Shaping an antibody Fv against a putative sterol carrier protein

Our target is a putative sterol carrier protein from Pseudogracilibacillus. The site is a largely helical surface, with a hydrophobic patch bordered by polar and charged residues.

Here is the target: MDIDRMPLNEIWQEIDRKANEQPILLKDMNATYSFTITGNDEGTYGLTFSDGIATVIDGGINDADCSLTMSVDNFRKLLQGNLNSATAFMTGRLKVKGNIGLALKLENLLKKYSL

And here is the starting Fv: VH: EVQLQESGPSLVKPSQTLSLTCSVTGDSITEGAWSWIRKFPGNKLEYMGYILFETFIGYHPSLKSRISITRDTSKNQHYLQLSSVTTEDTATYYCANDADKYWGEGTLVTVSA VL: DIVLTQSPATLSVTPGDSVSLSCRASQSIDDDLHWYQQKSHESPRLLIKYADELLSGIPSRFSGSGSGTDFTLSINSVETEDFGMYFCQQAKEITMTFGGGTKLEIK

Here is the predicted structure of the unmutated complex.
């Protein structure tokens, strides 16, 4: 999958398709995320984990447990395992509202998915 | 508006534990990132480690066996402990808020027999 | 660890000169390179984040450039207040590291 060339909406369609391929990886995930993606290809998306199921929500989630704001380029890096959430938060490339620990949990989950 | 102040002993003997306090005013330490950096003689800087929100802590690998960063949110303070110190740990120690680029004034700690 | 090599170690200039300070990374850090200034008897101060993003309140005579492994801090027309130490720092990995510093001093 060549994320660097995919439009943001297609990336989210792929996330929606792939996230549930390995439900055992999701068993400890119980949280809501809202993503505000900025830059040349922008949008707002939600990602919900509940009962071993991941659900993508176009337009985001009000009052999510963790609200993330980042550029589309940094979003691609996050999905590729090339963005360290802690240092990105410390240097301002990742803005987090709500439970920041959930951003680290998501990063660790993404590292478990294969290419 | 955000102010950070380091405090603790200026002299520590080898093999003892170095303990420093960072007192923060103007913001809550339950939000953001709070870190410790030290500057050695000769102007070399080392990023020692940091604490985020819930107790997540990232440490420099060379310090992992000796370092502990903790917090007391009721006092709005975070703490550095460095065990088994040697003269090579002599440095000026800073606490910092990396997201907002605020640094304390620094405190010199000398490790000497 | 990612090693940052700064050069020169010392740069002696007259106020009004324009200068460039180099920082080289041992592996690609994309644009995750940040510049700090430390004047005598002061704490470090962040000048530039992400190679070229000048912080609010920092004079426009400061600028940064580069990506990957080679980075430059430029000062156009050095003023007397600019003398001191300059450090680069990478935040690409969780183990953040600093360069060895460049001392900018009056000739």
């Amino acid at each position: 999958m060549d994320i660097d060339r995919m439009p943001l909406n297609e990336i989210w369609q792929e996330i929606d398709r792939k996230a549930n391929e390995q439900p055992i990886l999701l068993k400890d995930m119980n949280a809501t995320y809202s993503f505000t993606i900025t830059g040349n290809d922008e949008g707002t998306y939600g990602l919900t984990f509940s009962d071993g199921i991941a659900t993508v929500i176009d337009g985001g989630i009000n009052d999510a447990d963790c609200s993330l704001t980042m550029s589309v380029d940094n979003f691609r890096k996050l999905l590729q395992g090339n963005l360290n959430s802690a240092t990105a938060f410390m240097t301002g490339r990742l803005k987090v509202k709500g439970n920041i620990g959930l951003a680290l949990k998501l990063e660790n989950l993404l590292k478990k998915y294969s290419l | 508006e955000v102010q950070l102040q380091e405090s603790g002993p200026s002299l520590v003997k080898p093999s003892q534990t170095l303990s420093l306090t960072c007192s923060v005013t103007g913001d809550s330490i339950t939000e953001g990132a709070w870190s410790w950096i030290r500057k050695f003689p000769g102007n070399k800087l080392e990023y020692m480690g940091y604490i985020l929100f819930e107790t997540f802590i990232g440490y420099h690998p060379s310090l992992k066996s000796r370092i502990s960063i903790t917090r007391d949110t009721s006092k709005n303070q975070h703490y550095l402990q460095l065990s088994s110190v040697t003269t090579e740990d002599t440095a000026t120690y800073y606490c910092a808020n990396d997201a907002d680029k605020y640094w304390g004034e620094g405190t010199l700690v000398t490790v000497s027999a | 660890d990612i090693v940052l090599t700064q050069s020169p170690a010392t740069l002696s200039v007259t106020p009004g000169d324009s200068v460039s300070l180099s920082c080289r990374a041992s592996q690609s850090i994309d644009d995750d390179l940040h510049w700090y200034q430390q004047k005598s008897h002061e704490s470090p101060r962040l000048l530039i984040k992400y190679a070229d993003e000048l912080l609010s309140g920092i004079p426009s005579r400061f600028s940064g450039s580069g990506s990957g492994t080679d980075f430059t801090l430029s000062i156009n027309s050095v003023e007397t207040e600019d003398f001191g130490m300059y450090f680069c720092q990478q935040a690409k990995e969780i183990t953040m590291t600093f360069g060895g510093g460049t001392k900018l001093e009056i000739k």

Every structure here is computed, and every outcome reflects a prediction about the interface rather than a binding measurement. H: and L: mark the binder's heavy and light chains, target residues have no prefix, and numbering is sequential along each chain.

At the outset, H:A33, H:Y47, H:Y50 and L:M96 surround the target's M90, while L:D31 and L:E53 form salt bridges with R93. Each step makes two swaps in the baseline, our best design so far.

1. We begin with H:L52I and L:I94N. The leucine, in CDR-H2, rests on A86, and the isoleucine, in CDR-L3, only grazes N84 and T87. The pair is predicted to strengthen binding and enters the baseline. H:I52 reaches A86, F89, M90 and I100, L:N94 hydrogen-bonds to N84, and H:F56 gains contact with A86. Better hydrophobic fit and a polar partner for N84 could each contribute.

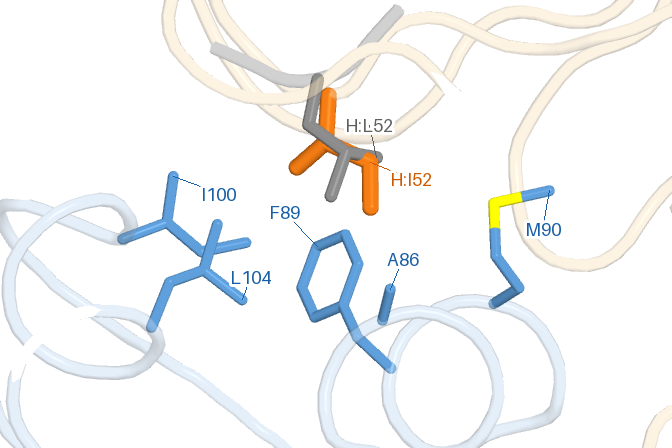
H:L52I near A86, F89, M90 and I100, with the old side chain gray, the new one orange and target residues blue. These views use one predicted model apiece and draw its polar contacts as dashes; some don't hold up in repeat predictions, and the text doesn't count them.

2. Next come H:Y50H and L:N94V. The tyrosine lies against M90, and the asparagine bonds to N84. Predicted affinity is lower, so the baseline stands. Histidine still meets M90, but valine leans on T87 and offers N84 no hydrogen bond. That loss may be the cost, as may a smaller, more polar ring beside M90.

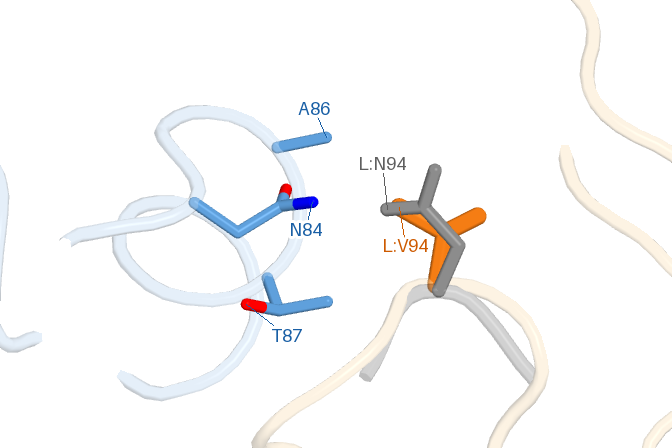
L:N94V beside the target's N84, A86 and T87.

3. Now take L:D31Y, at a CDR-L1 aspartate paired with R93, and L:N94G, again at N84's partner. This design is far less likely to bind, by the model, and we drop it. No reliable placement of the Fv emerges, so we have no new contacts to read. Removing a salt bridge and a hydrogen bond together is a plausible cause.

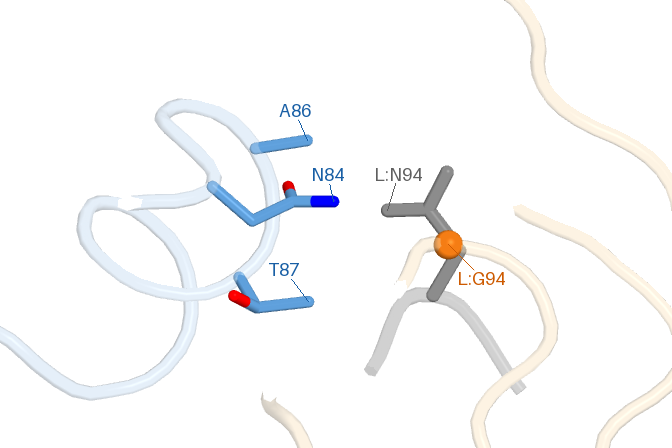
L:N94G with target residues N84, A86 and T87.

4. H:G32Q replaces a CDR-H1 glycine that skims F89. L:Y50V replaces a CDR-L2 tyrosine that hydrogen-bonds to T91 and lies across T91 and R93. The result is predicted to bind more weakly and is set aside. Glutamine finds no lasting contact, valine keeps only R93, and H:A99 loses its backbone bond to M90. A new salt bridge from L:D32 to R93 apparently cannot compensate.

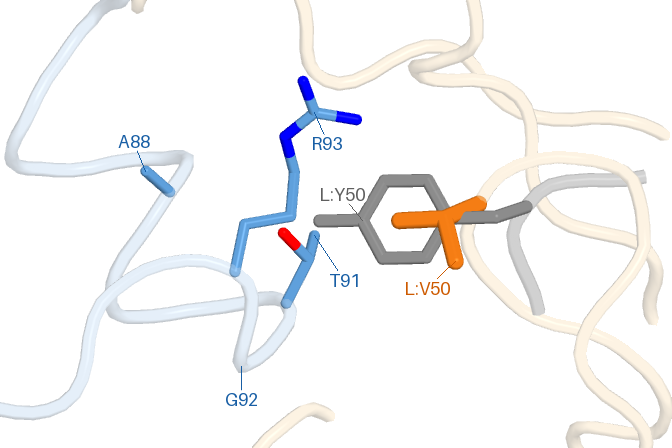
L:Y50V near the target's A88, T91 and R93.

5. What about H:A33G with L:N94T? The CDR-H1 alanine touches F89 and M90, while the asparagine engages N84. Predicted affinity hardly moves, and we keep the baseline. Glycine only brushes those hydrophobic residues, and threonine preserves the N84 bond, suggesting that a hydroxyl can stand in for the amide.

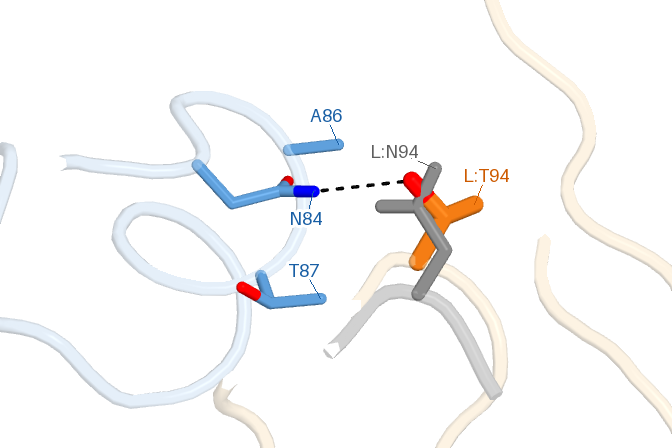
L:N94T alongside N84, A86 and T87 of the target.

6. We turn to H:D98G in CDR-H3 and L:A91S in CDR-L3. The aspartate scarcely reaches M90, and the alanine bonds to T87 through its backbone. Predicted affinity is higher, and both swaps carry forward. Glycine remains at the fringe of M90, while serine keeps the backbone bond and also nestles against T87. That closer fit may help, as may removing a charge near hydrophobic M90.

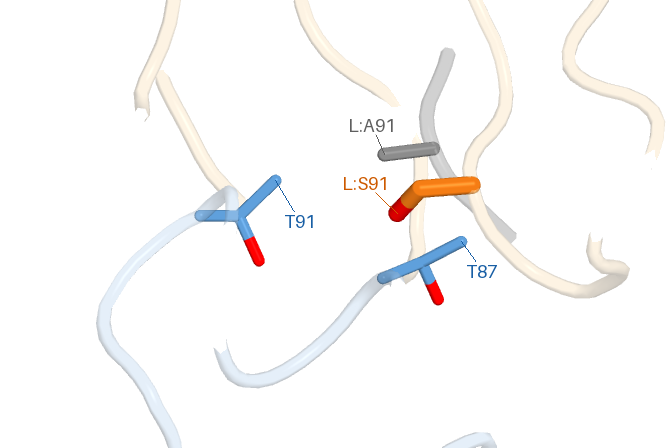
L:A91S beside the target's T87 and T91.

7. Here the swaps are H:I52Y and L:D30N. Isoleucine covers A86, F89, M90 and I100, and the CDR-L1 aspartate just grazes N82. Together they are predicted to weaken binding, so neither stays. Tyrosine bonds to the backbone of A86 but leaves M90; H:F53 loses I100, and H:F56 loses A86. L:N30 remains marginal, though L:K92 gains a backbone bond to N84. The large ring probably disturbs the surrounding packing.

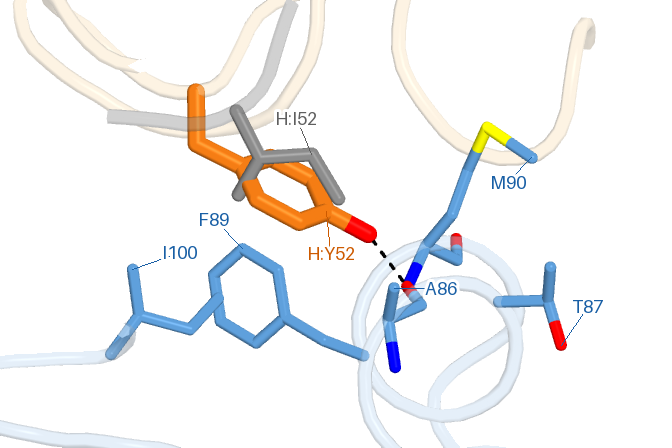
H:I52Y among target residues A86, F89, M90 and I100.

8. Now H:I52Y, at that same hydrophobic patch, comes with L:M96Y, whose CDR-L3 methionine touches T87 and M90. Predicted affinity is much lower, and the baseline holds. Neither tyrosine packs against M90. L:Y96 hydrogen-bonds to T87, while L:S91 loses its own bond there. Two bulky rings seem to fit poorly where aliphatic side chains sat.

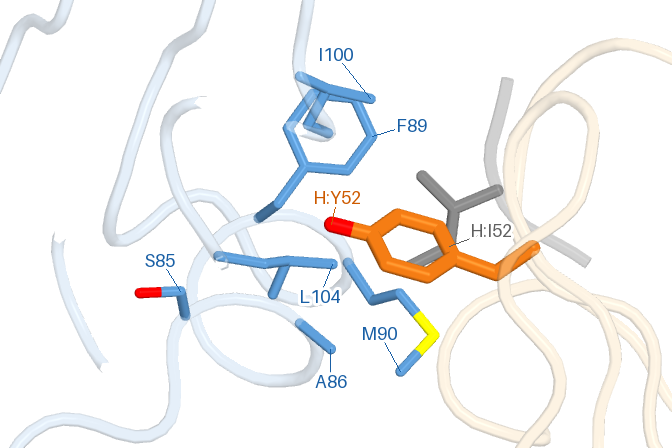
H:I52Y with the target's A86, F89, M90, I100 and L104.

9. H:I52L returns leucine to the patch around F89 and M90, and L:D30Y replaces the aspartate at the edge of N82. The model finds binding about equally likely, so we adopt neither. Leucine loses I100, tyrosine rests on N82 and hydrogen-bonds to it, and L:K92 adds a backbone bond to N84. A loss and a gain may cancel, or both may be small.

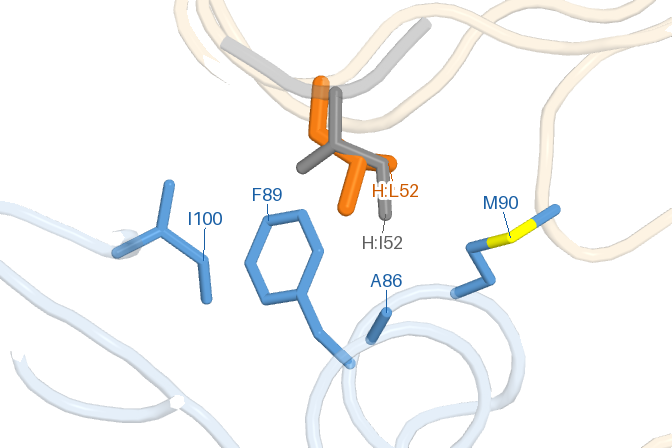
H:I52L facing target residues A86, F89, M90 and I100.

10. Consider H:F53Y and H:A99S. In this baseline, the CDR-H2 phenylalanine contacts F89, V96 and I100; the CDR-H3 alanine touches T91 and bonds to M90, backbone to backbone. Predicted binding is essentially unchanged, and the baseline stays. Tyrosine makes no stable contact, and serine keeps only the backbone bond. The contacts do not explain why the lost packing costs so little.

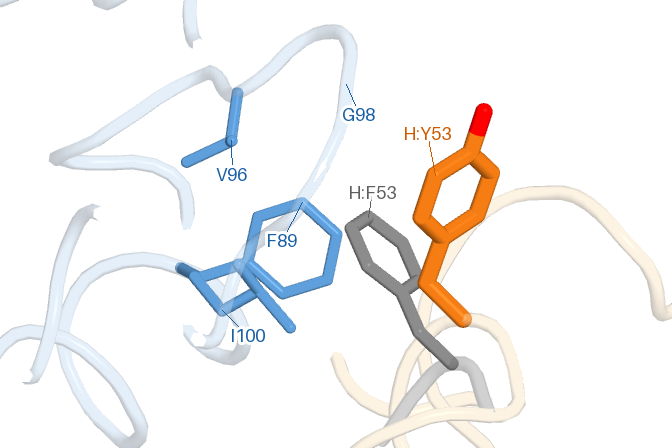
H:F53Y near the target's F89, V96 and I100.

11. Next are H:E54D, at a CDR-H2 glutamate with no consistent partner, and L:D30L, at the aspartate skimming N82. This design is predicted to bind more tightly and becomes the baseline. H:D54 still has no partner, while leucine settles against N82. The added packing is the visible explanation, although an indirect effect of the shorter acid remains possible.

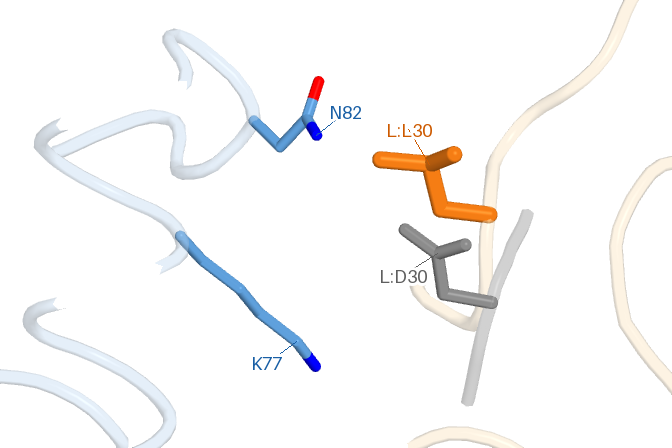
L:D30L with target residues K77 and N82.

12. L:K49L changes a framework lysine that hardly meets T91, and L:N94H changes N84's bonding partner. Predicted affinity stays about level, so neither is retained. Leucine contacts T91, and histidine bonds to N84 and E107. The backbones of L:S91 and L:E93 also bond to N84, and H:Y50 reaches A86. However, L:S91 loses its T87 bond, and L:M96 leaves T87 and M90. It looks like an even trade.

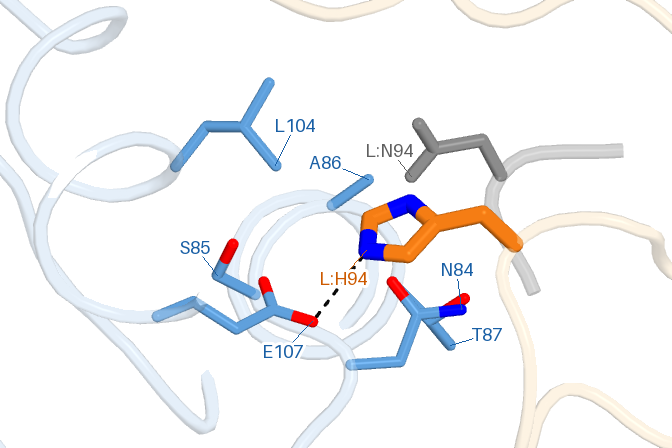
L:N94H beside the target's N84, T87 and E107.

13. Now we pair H:E31Y with H:I52F. The CDR-H1 glutamate has no lasting contact, whereas isoleucine spans A86, F89, M90 and I100. By the model, this version is less likely to bind, and we discard it. Tyrosine merely brushes F89, phenylalanine misses M90, and H:F53 loses F89. Again, an aromatic ring at H:52 appears to be an awkward shape.

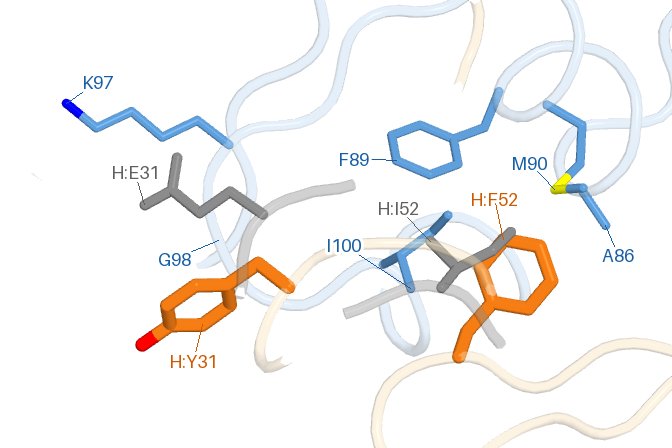
H:I52F and H:E31Y near target residues A86, F89, M90 and I100.

14. H:I52L revisits that patch alongside L:S91Q, where serine lies against T87 and bonds to it through the backbone. These swaps are predicted to weaken binding, leaving the baseline in place. Both new residues keep their predecessors' contacts, though H:F56 loses A86. The contacts explain little; since leucine seems tolerated in step 9, glutamine's size may be responsible.

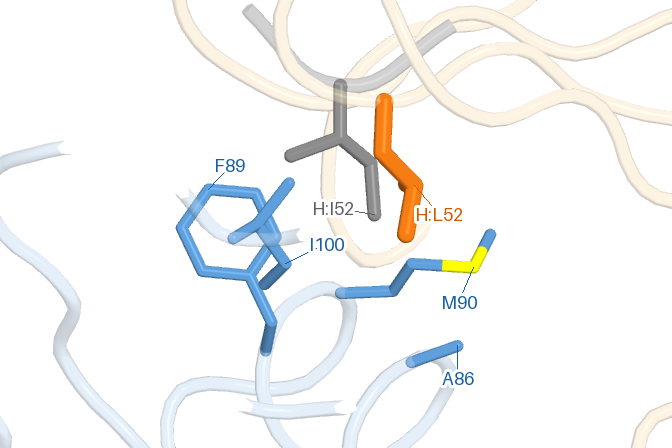
H:I52L amid the target's A86, F89, M90 and I100.

15. L:E93K reverses a CDR-L3 charge on the margin of N84 and T87, and L:N94S shortens the residue bonded to N84. There is no appreciable change in predicted affinity, and the baseline remains. Lysine stays peripheral and serine keeps the bond, while H:I52 slips off M90. Once more, a hydroxyl seems sufficient for N84.

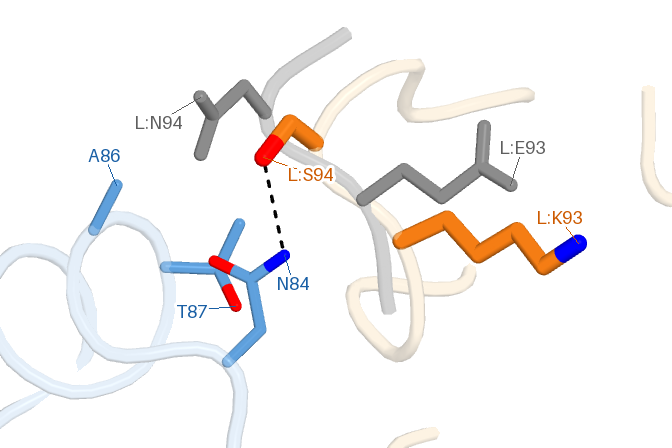
L:N94S and L:E93K beside target residues N84, A86 and T87.

Our best design is therefore the one from step 11, carrying H:L52I, H:E54D, H:D98G, L:D30L, L:A91S and L:I94N. It is predicted to bind far more tightly than the start, with moderate confidence in the modelled interface.

Here is its sequence: VH: EVQLQESGPSLVKPSQTLSLTCSVTGDSITEGAWSWIRKFPGNKLEYMGYIIFDTFIGYHPSLKSRISITRDTSKNQHYLQLSSVTTEDTATYYCANGADKYWGEGTLVTVSA VL: DIVLTQSPATLSVTPGDSVSLSCRASQSILDDLHWYQQKSHESPRLLIKYADELLSGIPSRFSGSGSGTDFTLSINSVETEDFGMYFCQQSKENTMTFGGGTKLEIK

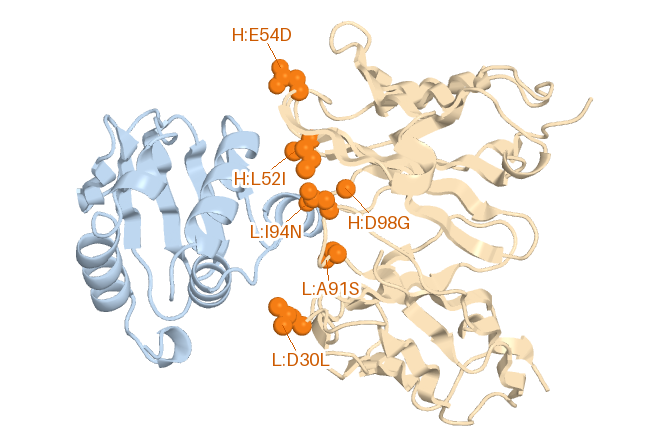
The whole final complex, with the target pale blue, the binder pale orange and side chains that differ from the start as orange spheres.

So what does this target want? Because the swaps come in pairs, preferences at single positions are inferences. The predictions favor hydrophobic cover over A86, F89, M90 and I100, with a branched aliphatic residue at H:52 and with H:Y47, H:Y50 and L:M96 around M90. At the polar rim, they favor a hydrogen-bonding side chain at L:94 for N84, a small one such as serine at L:91 for T87, and leucine at L:30 against N82. They also favor keeping L:Y50 on T91, the H:A99 backbone bond to M90, and acids beside R93.

What they disfavor is aromatic bulk at H:52, especially with another ring at L:96, and combinations that strip N84, T91 or R93 of their polar partners. Extra hydrogen bonds alone do not ensure higher predicted affinity, so look at the packing around them too.